The surface this nanobody covers on its target, a BolA family transcriptional regulator from an unclassified Leptospira, combines a helical face with a neighbouring strand and the loop leading into it. All structures and binding outcomes here are computed, and none has been measured.

Target: MRTTRIKNLLTDNFSPSKMEIIDFTNEHRGHSGQDGSDETHIRLHIGGEVFEDLTLLESHRRIQDCLKAEFASGLHALEIHILK

Starting nanobody: QVQLQESGGGLVQAGGSLTLSCAVSGLTEIIYAMGWFRQAPGKEREFVAAINWDDGSTYYTDSVKGRFTISRDNAKNTVFLQMNSLKPEDTAVYYCAATTIYSIRERENEELYNYWGQGTQVTVSS

A model of the two together, with the target as the first chain:
């Protein structure tokens, strides 16, 4: 499952102290005819010491880079919330 | 919180031009794209144009291609819609919208836009 892969990737790369991964694909299922596609829209809440020294943009870029294989394999949208 | 304010609407003769502006304030989040949508009375809101914030690439609905141009001011948080060769069917309330959701497609999908302005009226008379 994509959410499990994302959880493992983010854990390995950021050692987060807080993390919640929400699949919100069903809020958008009527768009683009994606009945056969799962876990295409992910909302991420993540926090940890690594983000304390990063700008907001740097934090977003590192997360996006970490998940680039998921975007290549069917992830369409990622909503990122950096927790303090 | 991100706040959007449109300006530049008004009454114009068919064949005329207008430039809409959208001022962005309260930048506590990363904006990935901005766009313009419009709603004529009694109709659903429809996509007009969008611009990606990082690479400046643009998207247009077919009915405005070649007539409308979306752009941004690199030094200021302002997005523009230059509207040329206006037609009466362009009459609508025009809304500026922004998304803080990172997406690799679906720029025309209004459900991805999570911040909206209050709208500015554009009226094109014949």
């Amino acid at each position: 499952m994509r959410t499990t892969r994302i959880k493992n990737l983010l854990t390995d790369n950021f050692s987060p102290s807080k993390m919640e991964i929400i699949d919100f694909t069903n809020e958008h299922r009527g768009h683009s005819g994606q009945d056969g596609s799962d876990e295409t829209h992910i909302r991420l809440h993540i926090g940890g010491e690594v983000f304390e020294d990063l700008t907001l943009l740097e934090s977003h870029r590192r997360i996006q880079d970490c998940l680039k294989a998921e975007f290549a394999s069917g992830l369409h949208a990622l909503e990122i919330h950096i927790l303090k | 919180q991100v706040q959007l304010q449109e300006s530049g609407g008004g009454l114009v003769q068919a064949g005329g031009s207008l430039t809409l502006s959208c001022a962005v304030s309260g930048l506590t989040e990363i904006i990935y794209a901005m766009g313009w949508f419009r709603q004529a009375p009694g109709k659903e809101r429809e996509f007009v144009a969008a611009i990606n914030w990082d690479d400046g690439s643009t998207y247009y609905t077919d009915s405005v291609k070649g007539r409308f141009t979306i752009s941004r001011d690199n030094a200021k948080n302002t997005v523009f819609l230059q509207m040329n060769s206006l037609k009466p069917e362009d009459t609508a309330v025009y809304y500026c919208a922004a998304t803080t959701i990172y997406s690799i497609r679906e720029r025309e999908n209004e459900e991805l836009y999570n911040y909206w302005g209050q709208g500015t009226q554009v009226t094109v008379s014949s």

Numbering runs sequentially along each chain, not by an antibody scheme. Initially, the binder's CDR1 meets target L56, L57, H60 and Q64, while CDR3 follows target H76 to E79. Each design modifies the template, meaning the best design so far. Residues are the binder's unless labelled as the target's.

## Design 1

The binder is altered by I to R at position 104 and E to R at 111. I104 rests against target F71 and bonds backbone to backbone with target H76; E111 grazes target E27 and H28. The predicted grip tightens, making this the template. R104 only skims its partners, but R111 hydrogen-bonds to the target's R29 backbone. Removing a negative charge near target E27 may help.

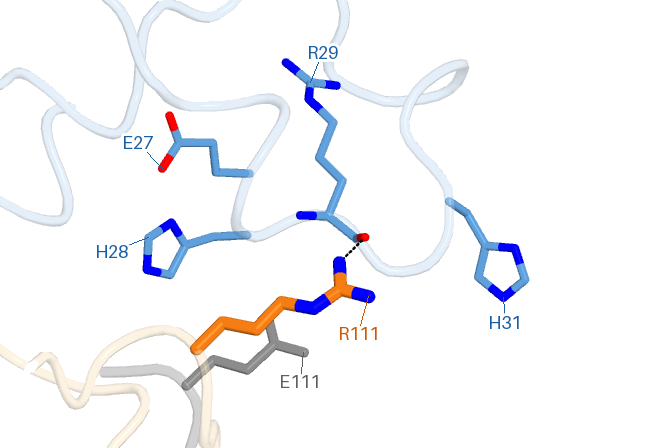
E to R at position 111 beside target E27, H28 and R29, with the old side chain gray, the new orange and the target blue. Each close-up shows one of several predicted models, with close polar atoms joined by dashes; the text counts only contacts that most of the models share.

## Design 2

N to A at position 109 comes with R to G at 111. N109 brushes target H28, and R111 bonds to target R29. Predicted affinity falls, so the template stays. A109 has no lasting contact, and G111 makes a backbone hydrogen bond to target H28, perhaps too little to replace arginine's side chain.

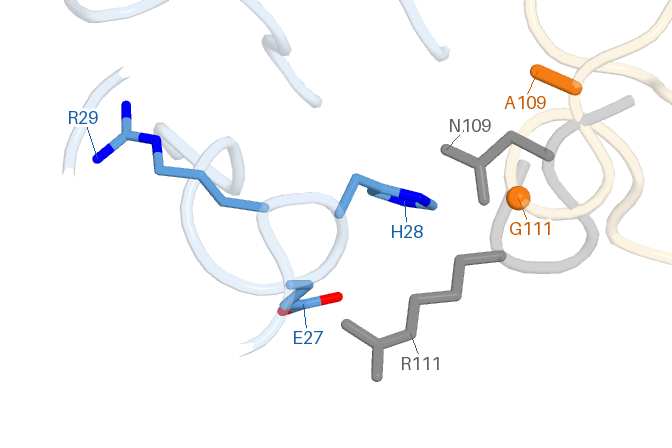
N to A at position 109 and R to G at 111, near target E27, H28 and R29.

## Design 3

The substitutions are I to E at position 30, Y to E at 102 and E to D at 106. I30 nestles against target L56, L57 and H60; Y102 contacts target Q64, F71 and L78; E106 bonds to target H41. Once they are introduced, the nanobody becomes a far weaker predicted binder, with no reliable placement. A carboxylate against two leucines is a plausible cost.

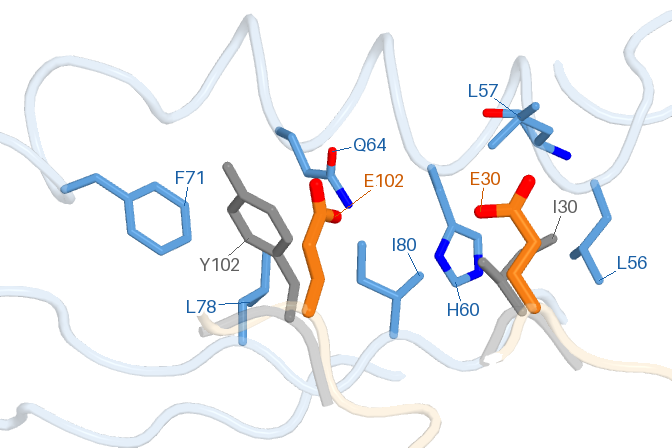
I to E at position 30 and Y to E at 102, overlaid on the earlier pose near target L56, L57 and F71.

## Design 4

This takes A to R at position 33, Y to D at 102 and R to K at 105. A33 has no stable contact, Y102 lies against target Q64 and F71, and R105 hydrogen-bonds to target H76. The modelled grip tightens, and all three carry forward.

D102 keeps the backbone bond to target L78 and adds a hydrogen bond to target Q64, whose amide can donate to a carboxylate. R33 makes no steady contact, K105 simply leans on target H76, and S103 loses its bond to that residue's backbone. The new bond may outweigh these losses, though no substitution is isolated.

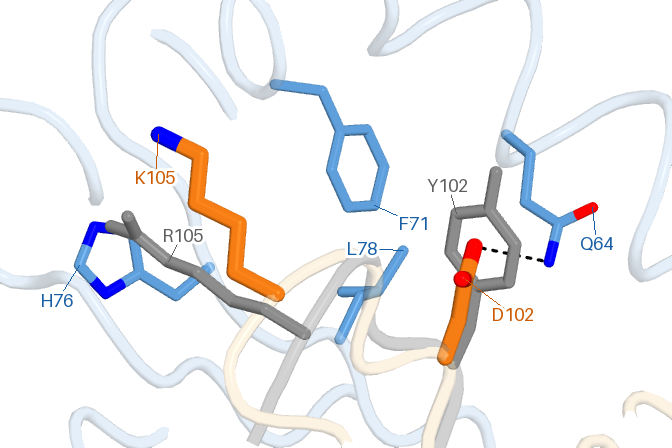
Y to D at position 102 and R to K at 105, with target Q64, F71 and H76.

## Design 5

T to W at position 28 accompanies S to T at 103. T28 grazes target L56, and S103 sits against target A77. Expected affinity drops sharply, and the pose is uncertain. Either larger side chain might crowd the interface.

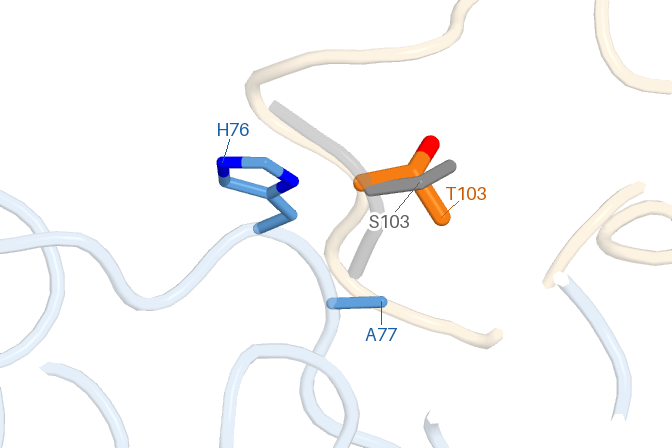
S to T at position 103, beside target H76 and A77.

## Design 6

Next are Y to H at position 32 and E to H at 106. Y32 hydrogen-bonds to target H60 and Q64, and E106 now bonds to target H76. The nanobody becomes a much weaker binder in the prediction, without a trustworthy pose. Histidine may fall short of tyrosine's reach.

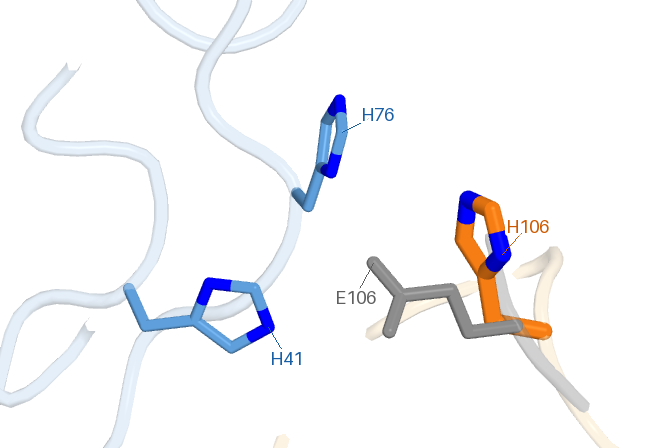
E to H at position 106, overlaid on the earlier pose near target H41 and H76.

## Design 7

The binder receives E to V at position 29 and I to S at 101. E29 skims target L56, while I101 covers target A77 and E79. Its computed grip loosens greatly, leaving contacts unclear. Serine probably gives up useful packing on the strand.

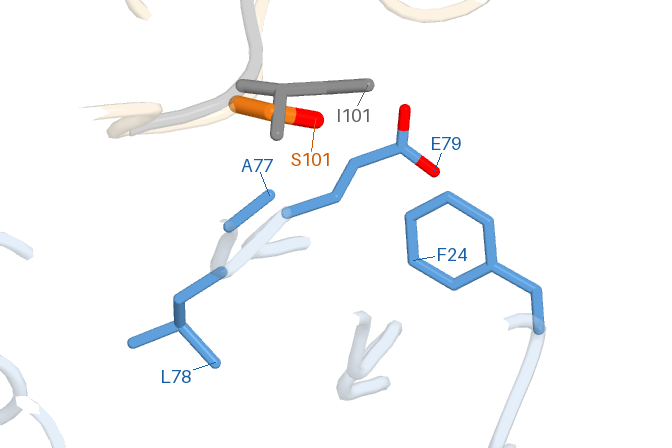
I to S at position 101, near target A77, L78 and E79.

## Design 8

This combines D to H at position 102, R to K at 104 and R to Q at 111. D102 bonds to target Q64 and L78. In this template, R104 rests on target F71 and pairs backbones with target H76, while R111 lies against target H28. Predicted affinity falls steeply. Packing survives at all three positions, but the hydrogen bonds from 102 to target Q64 and from 104 to target H76 disappear, which may explain the drop.

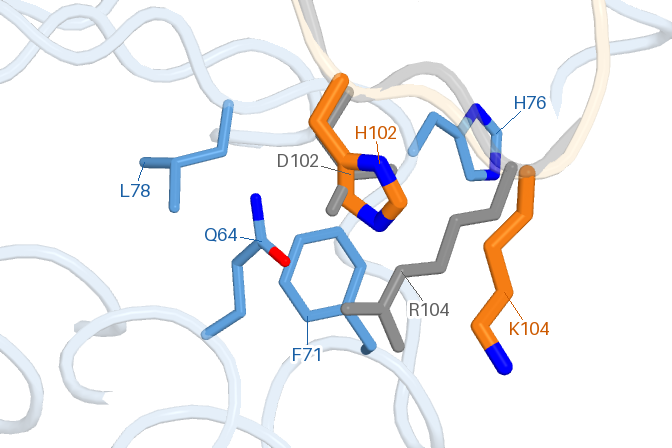
D to H at position 102 and R to K at 104, with target Q64, F71 and H76.

## Design 9

D to E at position 102 joins R to S at 111 and L to V at 112. D102 bonds to target Q64 and L78; the other two press against target H28. A far weaker binder is predicted, with no dependable arrangement. Glutamate keeps the charge, so its extra length or lost packing at target H28 could be responsible.

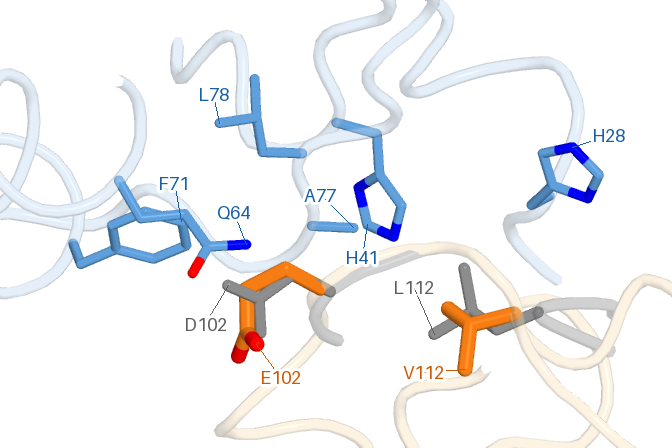
D to E at position 102 and L to V at 112, near target Q64 and H28.

## Design 10

Here R to I at position 104 is paired with R to H at 111. R104 contacts target F71 and H76, and R111 target H28. The predicted grip is greatly loosened. H111 retains its packing and L112 gains target H41 and A77, but I104 merely brushes target H76. That loss may dominate, although isoleucine fits here in the starting design, so context seems to matter.

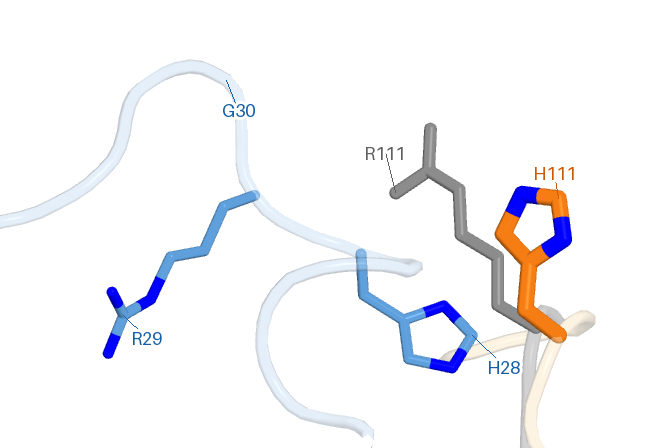
R to H at position 111, beside target H28 and R29.

## Design 11

The substitutions are I to F at position 30, I to R at 101 and R to I at 104. The old residues meet the target's helix leucines, its A77 and E79, and its F71 and H76, respectively. Computed affinity plunges, and no convincing pose emerges. Bulk at 30 or 101 may prevent a close fit.

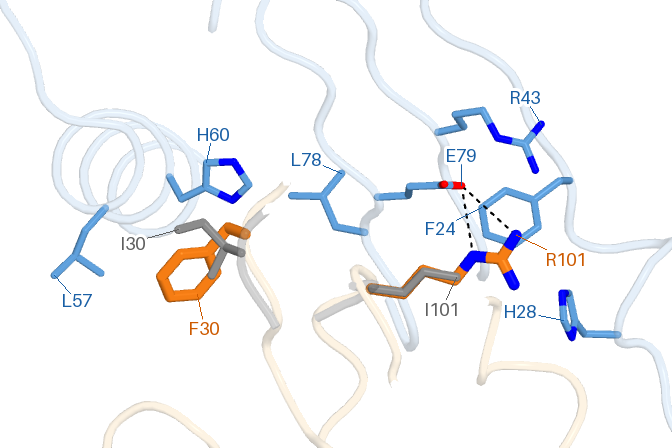
I to F at position 30 and I to R at 101, near target L57, H60 and E79.

## Design 12

R to V at position 104 comes with K to R at 105. Both old residues touch target H76, and R104 also covers target F71. The result is a much weaker predicted binder. Both replacements keep target H76, but V104 misses target F71 and E106 loses its hydrogen bond. Valine may be too short to reach the ring.

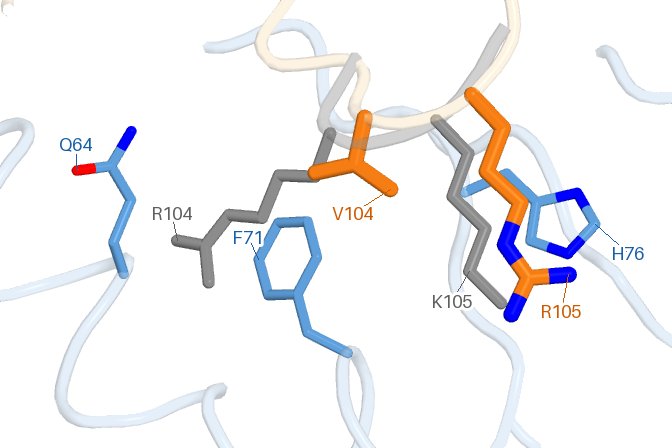
R to V at position 104 and K to R at 105, with target F71 and H76.

## Design 13

The binder is altered by Y to F at position 32 and E to I at 106. Y32 bonds to target H60 and Q64, and E106 to target H76. Its modelled grip slackens severely, and its placement is doubtful. Neither new side chain can hydrogen-bond, a likely cause.

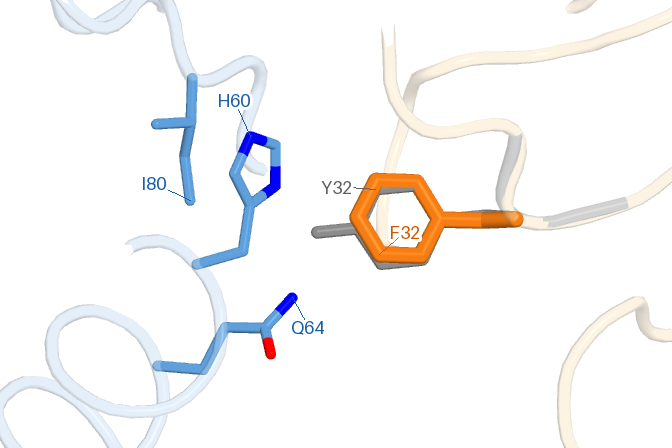
Y to F at position 32, overlaid on the earlier pose near target H60 and Q64.

## Design 14

This tries T to I at position 28, Y to L at 32 and I to F at 101. T28 grazes target L56, Y32 bonds to target H60 and Q64, and I101 meets target A77 and E79. Expected affinity falls a long way, with no credible pose. Added hydrophobic surface apparently cannot replace tyrosine's polar contacts.

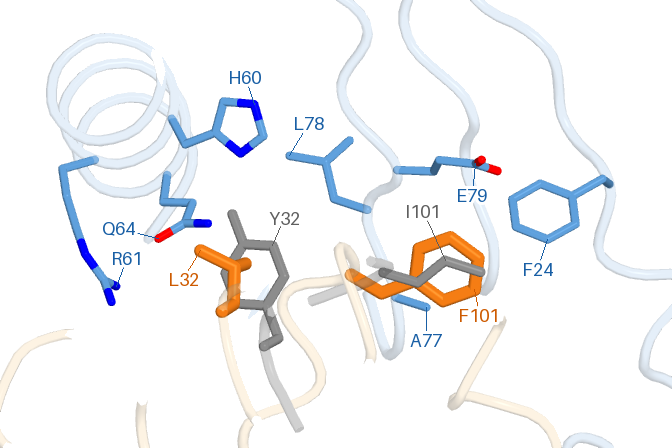
Y to L at position 32 and I to F at 101, near target H60, Q64 and E79.

## Design 15

M to A at position 34 accompanies E to D at 106. M34 has no regular target contact, and E106 bonds to target H76. Once these are introduced, the nanobody becomes a tighter predicted binder and the new template. A34 stays out of contact, D106 only brushes target H41, I101 loses target A77, and D102 loses target F71. The contacts don't explain this gain.

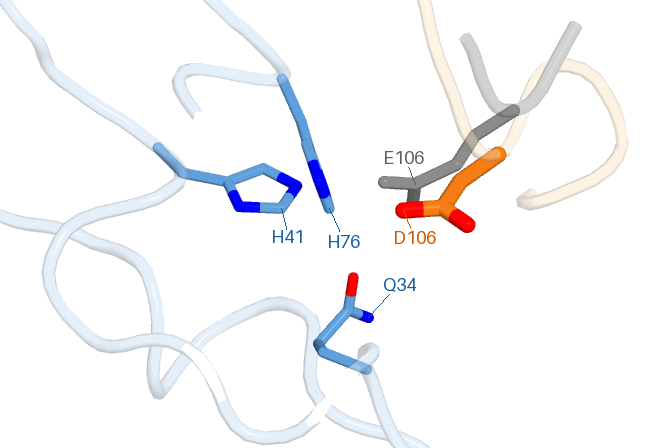
E to D at position 106, near target H41 and H76.

## Design 16

The binder takes I to W at position 30 and R to M at 104. I30 fits against target L56, L57 and H60, and R104 against target F71 and H76. Its predicted grip weakens greatly, with the pose unresolved. Tryptophan may be too large for this patch.

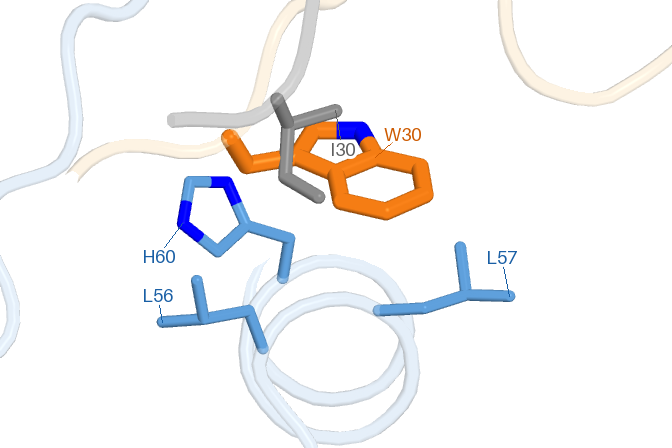
I to W at position 30, beside target L56, L57 and H60.

## Design 17

I to Y at position 101 joins D to M at 102. I101 rests on target E79, and D102 bonds to target Q64 and L78. Modelled affinity drops heavily, and new contacts cannot be trusted. Methionine probably forfeits the bond to target Q64, while tyrosine may crowd the strand.

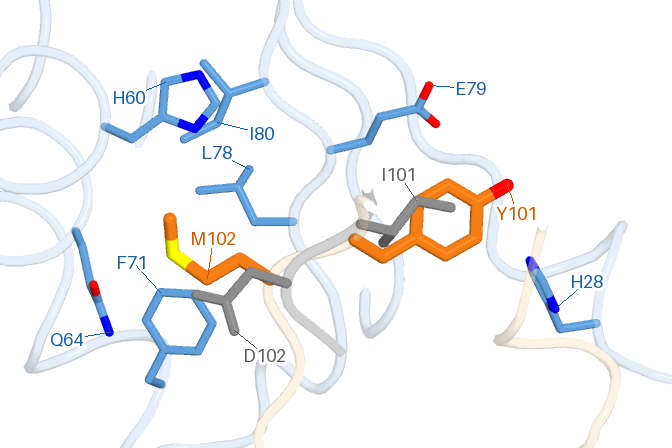
I to Y at position 101 and D to M at 102, near target Q64, L78 and E79.

## Design 18

This pairs R to S at position 104 with R to D at 111. R104 contacts target F71 and H76; R111 now bonds to the target's E27 backbone and lies on its H28. A far weaker binder is expected, with no settled placement. Serine offers little packing, and aspartate may repel target E27.

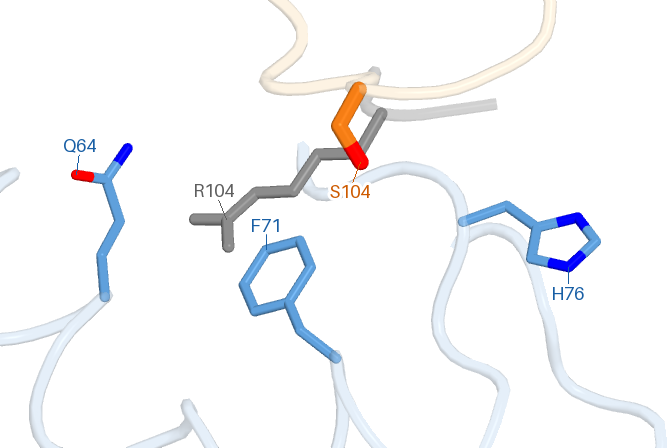
R to S at position 104, near target F71 and H76.

## Design 19

The binder is altered by Y to D at position 32 and I to V at 101. Y32 bonds to target H60 and Q64, and I101 touches target E79. The computed grip is much looser and the pose unreliable. Both shorter side chains may leave gaps.

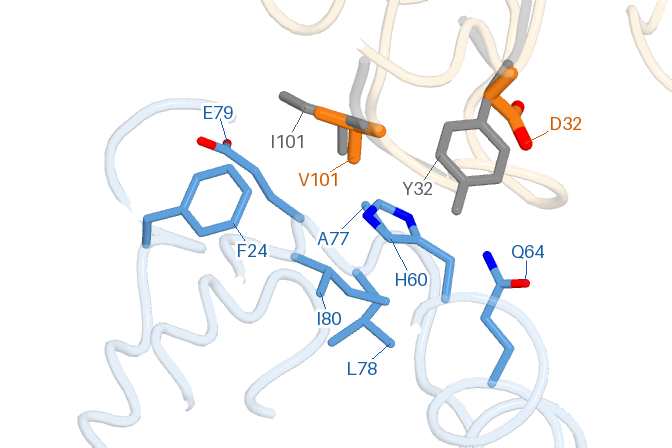
Y to D at position 32 and I to V at 101, near target H60, Q64 and E79.

## What the predictions favor

Design 15 is best overall, with a confidently modelled interface and far better predicted binding than the start. It carries R33, A34, D102, R104, K105, D106 and R111.

Final nanobody: QVQLQESGGGLVQAGGSLTLSCAVSGLTEIIYRAGWFRQAPGKEREFVAAINWDDGSTYYTDSVKGRFTISRDNAKNTVFLQMNSLKPEDTAVYYCAATTIDSRKDRENERLYNYWGQGTQVTVSS

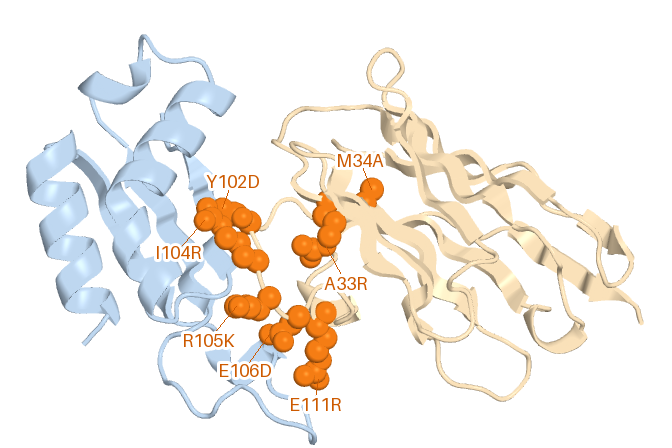
The final complex, with the target pale blue, the binder pale orange and substituted side chains as orange spheres.

Because substitutions come in groups, preferences at single positions are inferences. On the target's helix, the predictions favor a medium aliphatic residue at binder position 30 against target L56 and L57, and tyrosine at 32 bonding to target H60 and Q64. In CDR3, they favor isoleucine at 101, a short hydrogen-bond acceptor such as aspartate at 102, and arginines at 104 and 111, lying against target F71 and H28 respectively. Backbone pairing from 102 and 104 to target L78 and H76 appears worth preserving.

They disfavor designs with charge or aromatic bulk at 30, replacements for Y32 or I101, longer side chains in place of D102, or the loss of either arginine once it is in place.